# Minibinder variants against an alphaproteobacterial STAS domain

The target was a STAS domain-containing protein from Alphaproteobacteria.

Target sequence: MGMKSDMAATVSLPPVLDITAAAPLAADLMAARGKDVSVDGSKVEKIGAQCIQVLLSAVATWVNDGMEFELARPSPVLVERLGIAGLEPANFSARNA

Starting binder sequence: SREALEALAKKIGVDPEEIMKELGFLAFLPPNPLEAYETLERRGEEIKKKFGLTDEEYDELADLGIRVIREEAQ

Backbone model:
Amino acid sequence: MGMKSDMAATVSLPPVLDITAAAPLAADLMAARGKDVSVDGSKVEKIGAQCIQVLLSAVATWVNDGMEFELARPSPVLVERLGIAGLEPANFSARNA
Amino acid sequence: SREALEALAKKIGVDPEEIMKELGFLAFLPPNPLEAYETLERRGEEIKKKFGLTDEEYDELADLGIRVIREEAQ
Repeated sequence: MGMKSDMAATVSLPPVLDITAAAPLAADLMAARGKDVSVDGSKVEKIGAQCIQVLLSAVATWVNDGMEFELARPSPVLVERLGIAGLEPANFSARNA
Repeated sequence: SREALEALAKKIGVDPEEIMKELGFLAFLPPNPLEAYETLERRGEEIKKKFGLTDEEYDELADLGIRVIREEAQ
């Protein structure tokens, strides 16, 4: 059970990612800092630009730290909203060489 | 996509050049997500008040602003 999961973290995105969700999201991501992280996007029903930018900043943090970041199982709504900003799920990937 | 941002700004009734200048902060957000959130909240509220934008109008402009910034950074 606790094999490699202790060296990696999972952050599950809530269904509604408006400005009120941005602070908890930022806090959850910072709590996972220092570990590889998988962000589960499967439940997302709404997302605003603020939460998109929080996620982008988190990817930059993980790149700077040399740790892995991935956006897993992005819902169709999440993919659509990212597309408006010129983004796709692959933009939320950081791989440590 | 600068064209799309300009079209939306004109539809809403705001000066495209002025709104893009105000959205420029999106290019300089710190990588720390908590610090980024604090800047996004503060600047977003200032911009919405300055231009009389609804939350939805601002979100749409900001999404296109992100796209423009990324395209021009490549």

All structures and binding outcomes here were model predictions, and experiments might show something different.

## The binder's loop and flanking helices

Step 1 made P30V in the binder's loop, where Pro30 formed a backbone hydrogen bond with target Ser57. Predicted binding was weaker, so the starting sequence remained the working design. The variant could not be placed reliably on the target. Proline's rigidity may have held the loop in a shape suited to that bond.

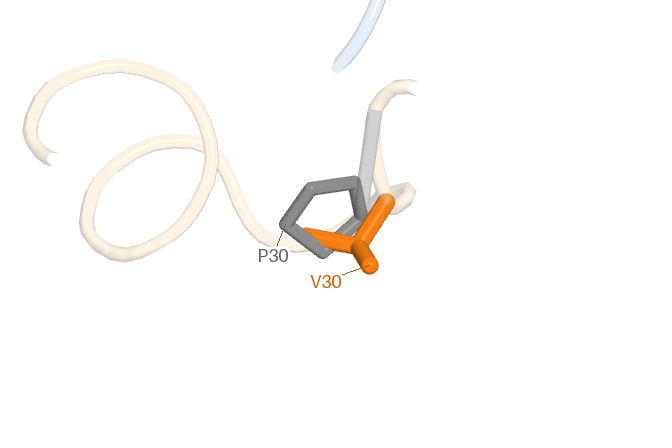
P30V, with the old side chain gray and the new one orange; target residues, blue in the close-ups, are too distant to appear here. Dashes in these pictures mark polar contacts in a single prediction; the description keeps to bonds found in a majority of the models.

Step 2 tried L40E/R70K. Binder Leu40, in helix 3, rested against target Gln50 and Gln53, and binder Arg70, in helix 4, against target Leu87. The pair was computed to be strongly unfavorable and was dropped. No dependable bound structure emerged. Partly burying an acid at position 40 or losing arginine's broad, flat tip at 70 could have been responsible.

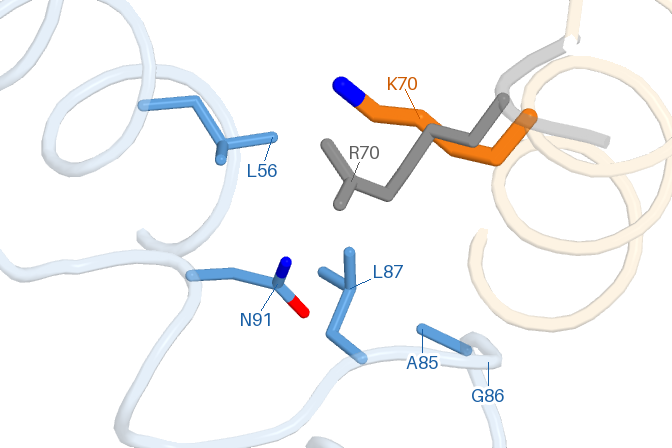
R70K beside target Leu56, Ala85, Gly86, Leu87 and Asn91.

Step 3 introduced L29Y/L34R. Binder Leu29 had touched target Gln53, and binder Leu34 had covered target Ala26 and Met30. The substitutions were expected to hurt and were not kept. The binding geometry was uncertain. A charge may have suited the nonpolar patch poorly, although the larger ring in the loop could also have mattered.

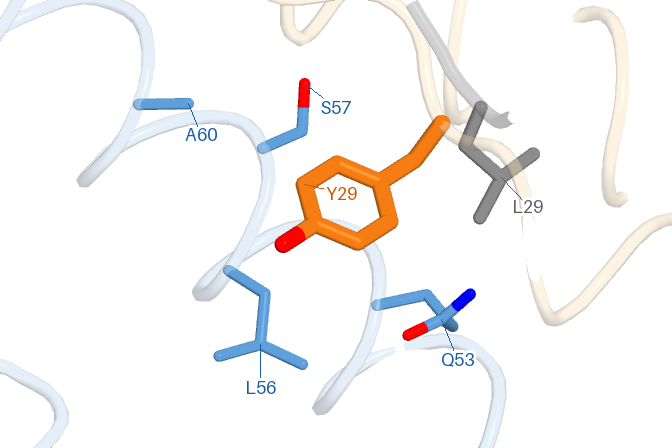
L29Y near target Gln53, Leu56, Ser57 and Ala60.

## Helix 3 and its neighbors

Step 4 made L40S/G44R. Binder Leu40 lay against target Gln50 and Gln53, while binder Gly44 had no consistent partner. Predicted binding was much stronger, and this became the working design. Ser40 retained the contact with target Gln50, and Arg44 reached target Ile19. Binder Leu29 shifted from target Gln53 to Leu56, binder Pro33 exchanged target Ser57 for target Leu29, and binder Ala36 met target Val54, while binder Pro31 left target Ala60. A smaller residue at 40 may have let the helix settle differently as arginine's long chain extended the interface, but the two effects were not separated.

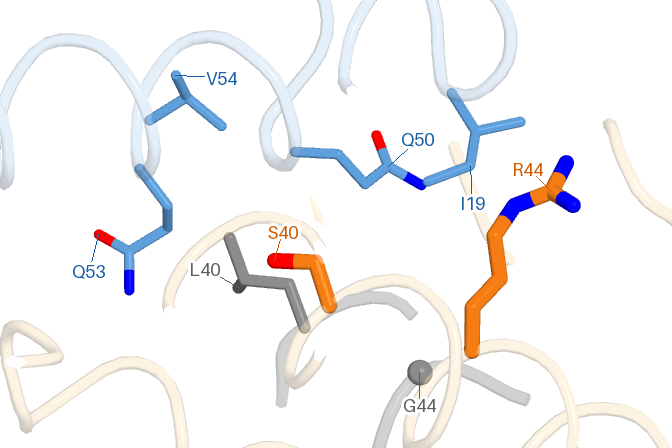
L40S/G44R with target Ile19, Gln50, Gln53 and Val54.

Step 5 placed P33V/L34I at the start of helix 3. Binder Pro33 sat among target Ala26, Leu29, Met30 and Ala58, and binder Leu34 touched target Met30. The pair was expected to hurt considerably and was set aside. No reliable complex was obtained. Both replacements preserved nonpolar character but branched close to the backbone, which may have disturbed the helix's first turn or its fit.

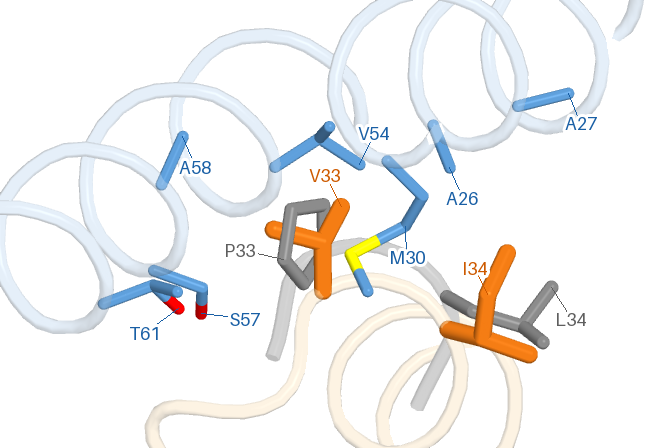
P33V/L34I near target Ala26, Met30, Ser57, Ala58 and Thr61.

Step 6 combined F25N/P33V. Binder Phe25, in helix 2, only grazed target Gln53, while Pro33 occupied the nonpolar patch around target Met30 and Ala58. Predicted binding was much weaker, and neither substitution was kept. The placement was again uncertain. Two large losses sharing P33V suggested that proline mattered here, although it was never replaced alone.

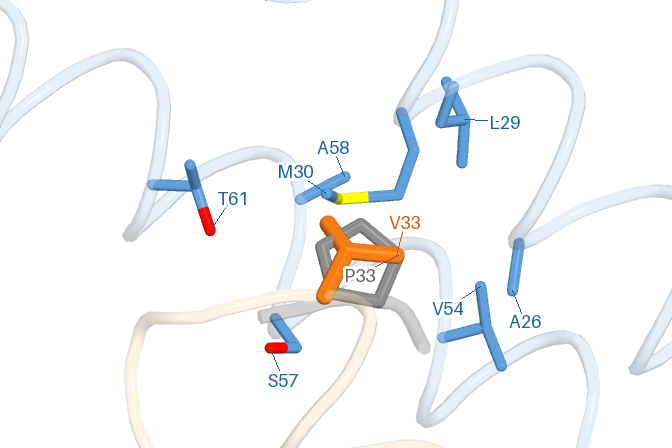
P33V among target Ala26, Leu29, Met30, Val54 and Ala58.

Step 7 tested S40L/I66V. Binder Ser40 touched target Gln50, and binder Ile66, in helix 4, contacted target Ala49, Ile52, Gln53 and Ala85. The pair was computed to be unfavorable, leaving the working design unchanged. Leu40 regained target Gln53, whereas the shorter Val66 lost target Ile52 and Gln53. The contacts with target Leu29, Val54 and Leu56 acquired in step 4 also disappeared. Either a return toward the earlier seating or a gap beside valine could have explained the result.

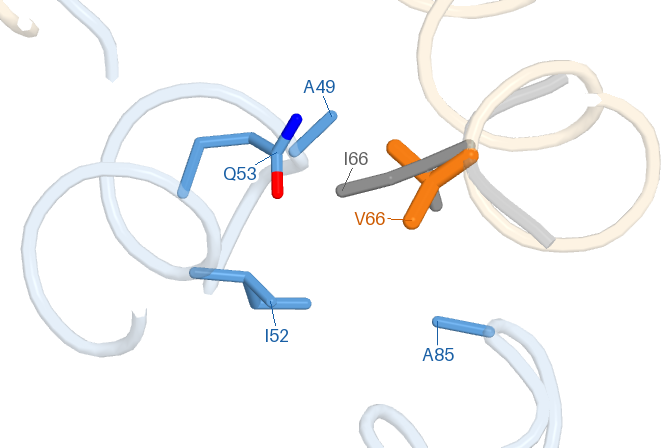
I66V facing target Ala49, Ile52, Gln53 and Ala85.

Step 8 made S40H/D59S. Both binder residues had engaged target Gln50, Ser40 by close contact and Asp59 by a hydrogen bond. Predicted binding was stronger, and both substitutions entered the working design. His40 lay against target Ala49 and Gln50 and hydrogen-bonded to target Gln53, while Ser59 merely brushed target Ile19. Target Gln50 gained a hydrogen bond with binder Glu41 and a backbone hydrogen bond with binder Tyr37, which also reached target Ala26. Histidine's compact polar ring plausibly suited these glutamines, though this step could not assign the credit.

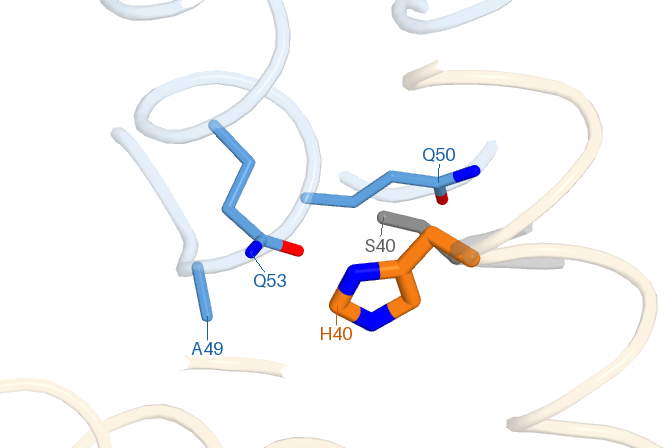
S40H beside target Ala49, Gln50 and Gln53.

## The center and edges of the interface

Step 9 tried P31E/Y37R. Binder Pro31 made a backbone hydrogen bond with target Thr61. Binder Tyr37 covered target Ala22, Ala23 and Ala26 and had its backbone hydrogen bond with target Gln50. The pair was computed to be highly unfavorable and was discarded. The bound arrangement was unresolved, leaving a looser loop and a charge against the alanines as possible causes.

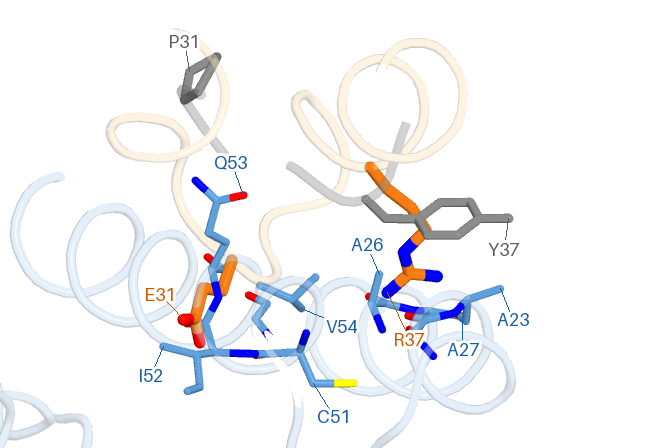
P31E/Y37R laid onto the working design's pose, with target residues including Ala22, Ala23, Ala26 and Val54.

Step 10 introduced L26Q/R67Y. Binder Leu26 met target Gln53 through both packing and a backbone hydrogen bond, and binder Arg67 lay along target Ala85 and Gly86. Predicted binding was far weaker, so both original residues stayed. No trustworthy contacts could be read. Glutamine may have given up useful nonpolar packing, or a stiff ring may have followed the target's surface less well than a flexible arginine.

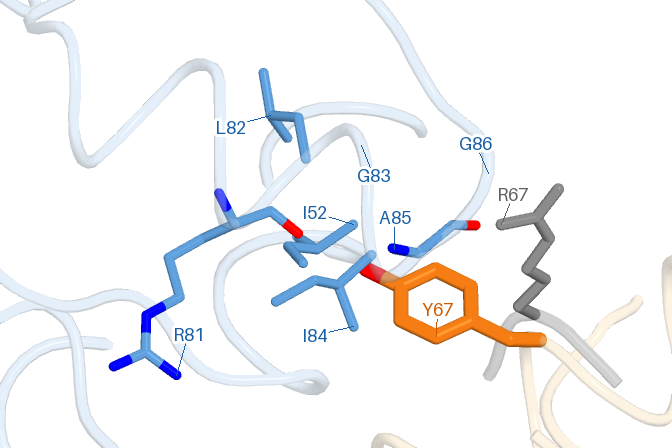
R67Y laid onto the working design's pose, near target Arg81, Gly83, Ile84, Ala85 and Gly86.

Step 11 made Y37E/H40L. Binder Tyr37 covered the target's alanine patch, and binder His40 engaged target Ala49, Gln50 and Gln53. The combination was expected to hurt greatly and was not adopted. Glu37 still touched the alanines and added target Val54, but the backbone hydrogen bond with target Gln50 was gone. Leu40 touched both target glutamines without histidine's hydrogen bond, and contacts with target Leu29, Val54 and Leu56 vanished, as in step 7. Taking a carboxylate out of water to face nonpolar residues was probably costly, even though it preserved contact.

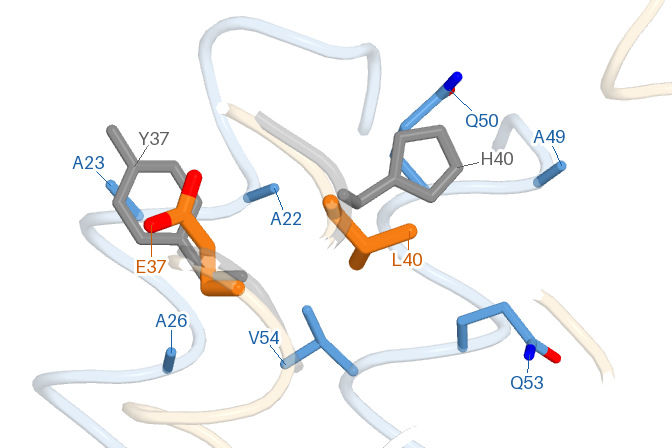
Y37E/H40L with target Ala22, Ala23, Ala26, Ala49, Gln50, Gln53 and Val54.

Step 12 tested H40S alone, removing the binder ring that met target Ala49, Gln50 and Gln53. Predicted binding was weaker, and His40 was retained. Ser40 touched only target Gln50, and binder Tyr37 lost both its contact with target Ala26 and its backbone hydrogen bond with target Gln50. Because binder Ser59 remained, this isolated an advantage of histidine over serine, possibly arising from both direct contact and the positioning of Tyr37.

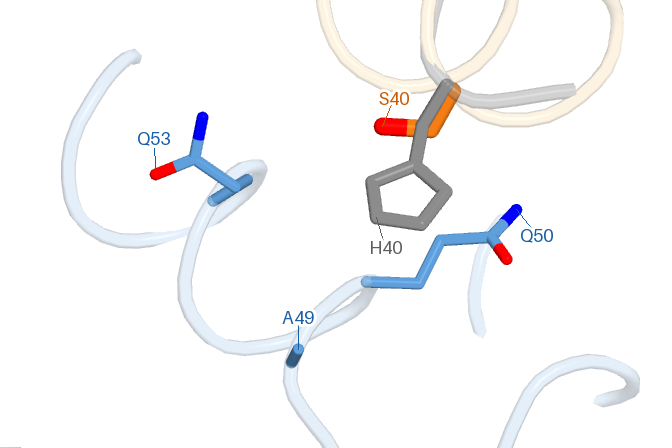
H40S next to target Ala49, Gln50 and Gln53.

Step 13 tried A36M/H40S. Binder Ala36 rested on target Val54, and His40 had the same partners as before. The pair was computed to be strongly unfavorable and was dropped. Met36 spread across target Gln53, Val54 and Ser57, while Ser40 kept only target Gln50. Binder Tyr37 suffered the same losses as in step 12, and binder Asp55 left target Ile19. The larger penalty than for H40S alone pointed to methionine, whose bulk may have held the helix away despite its broader contact.

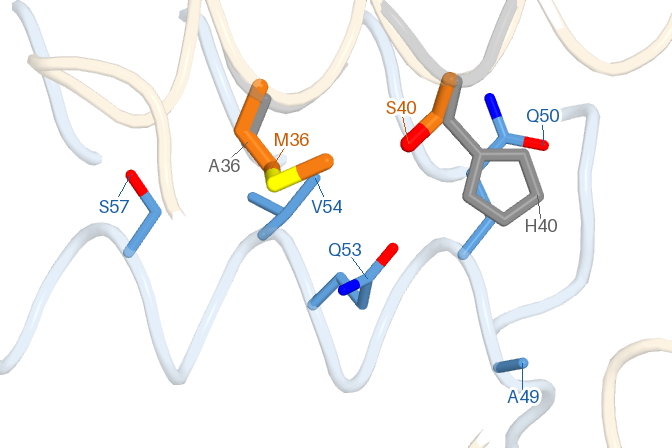
A36M/H40S against target Ala49, Gln50, Gln53, Val54 and Ser57.

Step 14 made L26N/H40Y. Binder Leu26 and His40 both engaged target Gln53, with His40 also touching target Ala49 and Gln50. The substitutions were expected to hurt substantially and were left out. The variant had no well-defined position on the target. Tyrosine may have been too large for the site, or asparagine too polar to stand in for leucine.

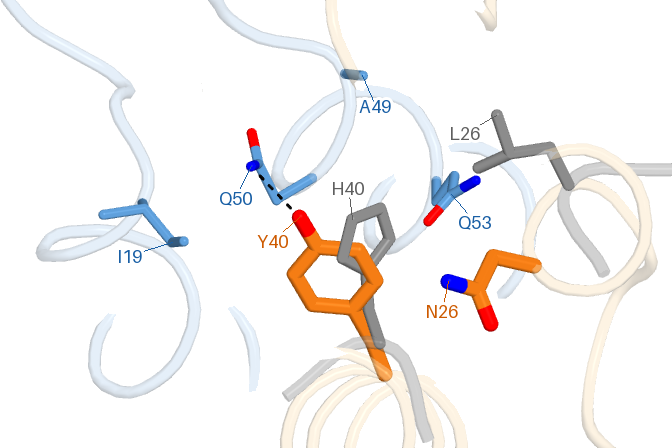
L26N/H40Y with target Ile19, Ala49, Gln50 and Gln53.

Step 15 tested Y37R by itself, replacing the binder ring over target Ala22, Ala23 and Ala26. Predicted binding was much weaker, so Tyr37 stayed. No credible bound structure resulted. This substitution was therefore enough to produce a large loss like that of step 9, leaving the effect of P31E unknown. Together with step 11, it suggested that the alanine patch preferred an uncharged ring to a charge of either sign.

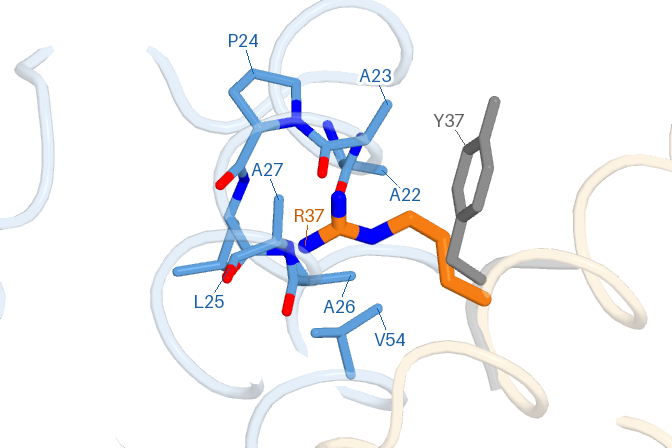
Y37R laid onto the working design's pose, near target Ala22, Ala23, Ala26 and Val54.

## Helix 4 and the start of helix 3

Step 16 made D63L. In the working design, binder Asp63 hydrogen-bonded to the backbone of target Ala49. The substitution was computed to be favorable and was carried forward. Leu63 nestled against target Ile84 and Ala85, and binder Glu60 formed a salt bridge with target Arg81. Binder Pro33 and Tyr37 gained packing with target Thr61 and Gln50, respectively. Nonpolar contact at position 63 and the new charge pairing may have outweighed the losses, which included binder Ala36 against target Val54 and the hydrogen bond from binder His40 to target Gln53.

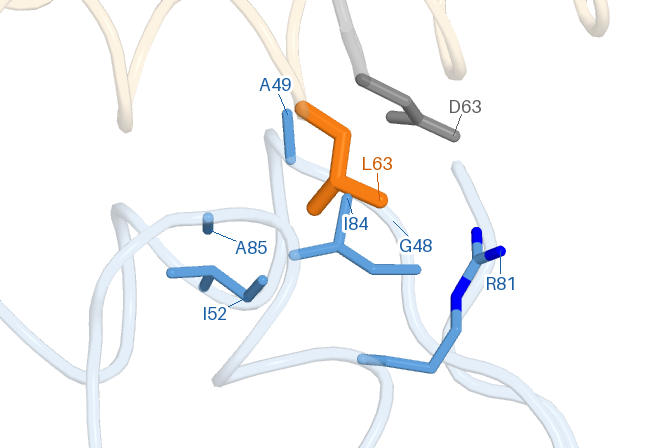
D63L among target Gly48, Ala49, Ile52, Arg81, Ile84 and Ala85.

Step 17 combined L34Y/S59D. Binder Leu34 touched target Met30, and binder Ser59 made only glancing contact with target Gly48 and Ala49. Predicted binding was stronger, and both substitutions were kept. Tyr34 spanned target Ala26 and Met30. Asp59 lay against target Gly48, hydrogen-bonded to the backbone of target Ala49 and formed a salt bridge with target Arg81. Binder Leu63 also reached target Ala49. The restored aspartate appeared to take over polar roles once held by binder Asp63, while tyrosine offered a wider surface, but neither contribution was isolated.

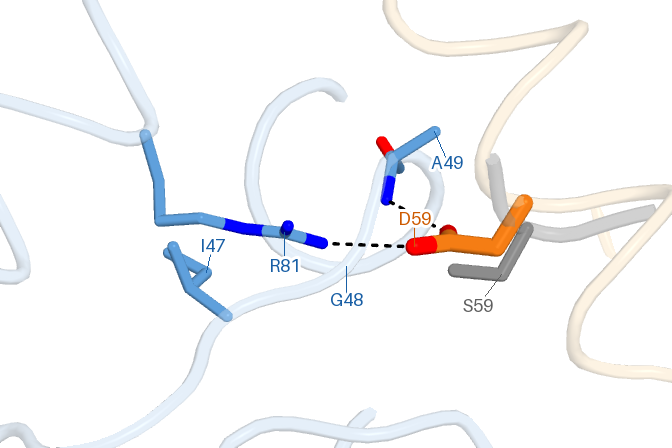
S59D beside target Ile47, Gly48, Ala49 and Arg81.

## The whole interface

The working design after step 17 ranked best overall, with predicted binding much stronger than the start's and a confidently modelled interface. Its net substitutions were L34Y/L40H/G44R/D63L, since position 59 had returned to aspartate.

Final binder sequence: SREALEALAKKIGVDPEEIMKELGFLAFLPPNPYEAYETHERRREEIKKKFGLTDEEYDELALLGIRVIREEAQ

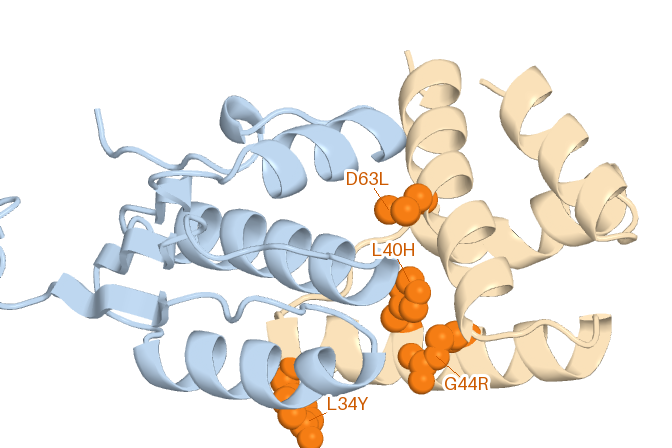
The final complex, with the target pale blue, the binder pale orange and the side chains that differ from the start shown as orange spheres.

The predictions favored uncharged rings over the target's nonpolar surface from Ala22 to Met30. Binder Tyr37 had the clearest support, while the evidence for Pro33 and Tyr34 came from paired substitutions. They also favored Pro30 in the binder's loop, which made backbone hydrogen bonds with target Ser57 and Thr61, and a small residue at binder position 36. At position 40, histidine was preferred to serine beside target Ala49 and Gln50. Nearby, binder Glu41 and Arg44 hydrogen-bonded to that glutamine, and Arg44 also covered target Ile19.

Along binder helix 4, the favored design had leucine rather than aspartate at 63 and an acid at 59 facing target Arg81. It retained Ile66 against target Ala49, Gln53 and Ala85, and Arg67 and Arg70 along the target's backbone from Gly83 to Gly86. In helix 2, it kept Leu26 against target Gln53.

The predictions argued most directly against arginine at binder position 37, valine at 30 and methionine's bulk at 36. With less certainty, because they came in pairs, they also disfavored valine at 33 or 66, arginine or isoleucine at 34, glutamate at 37, polar amides at 26, and glutamate, leucine or tyrosine at 40.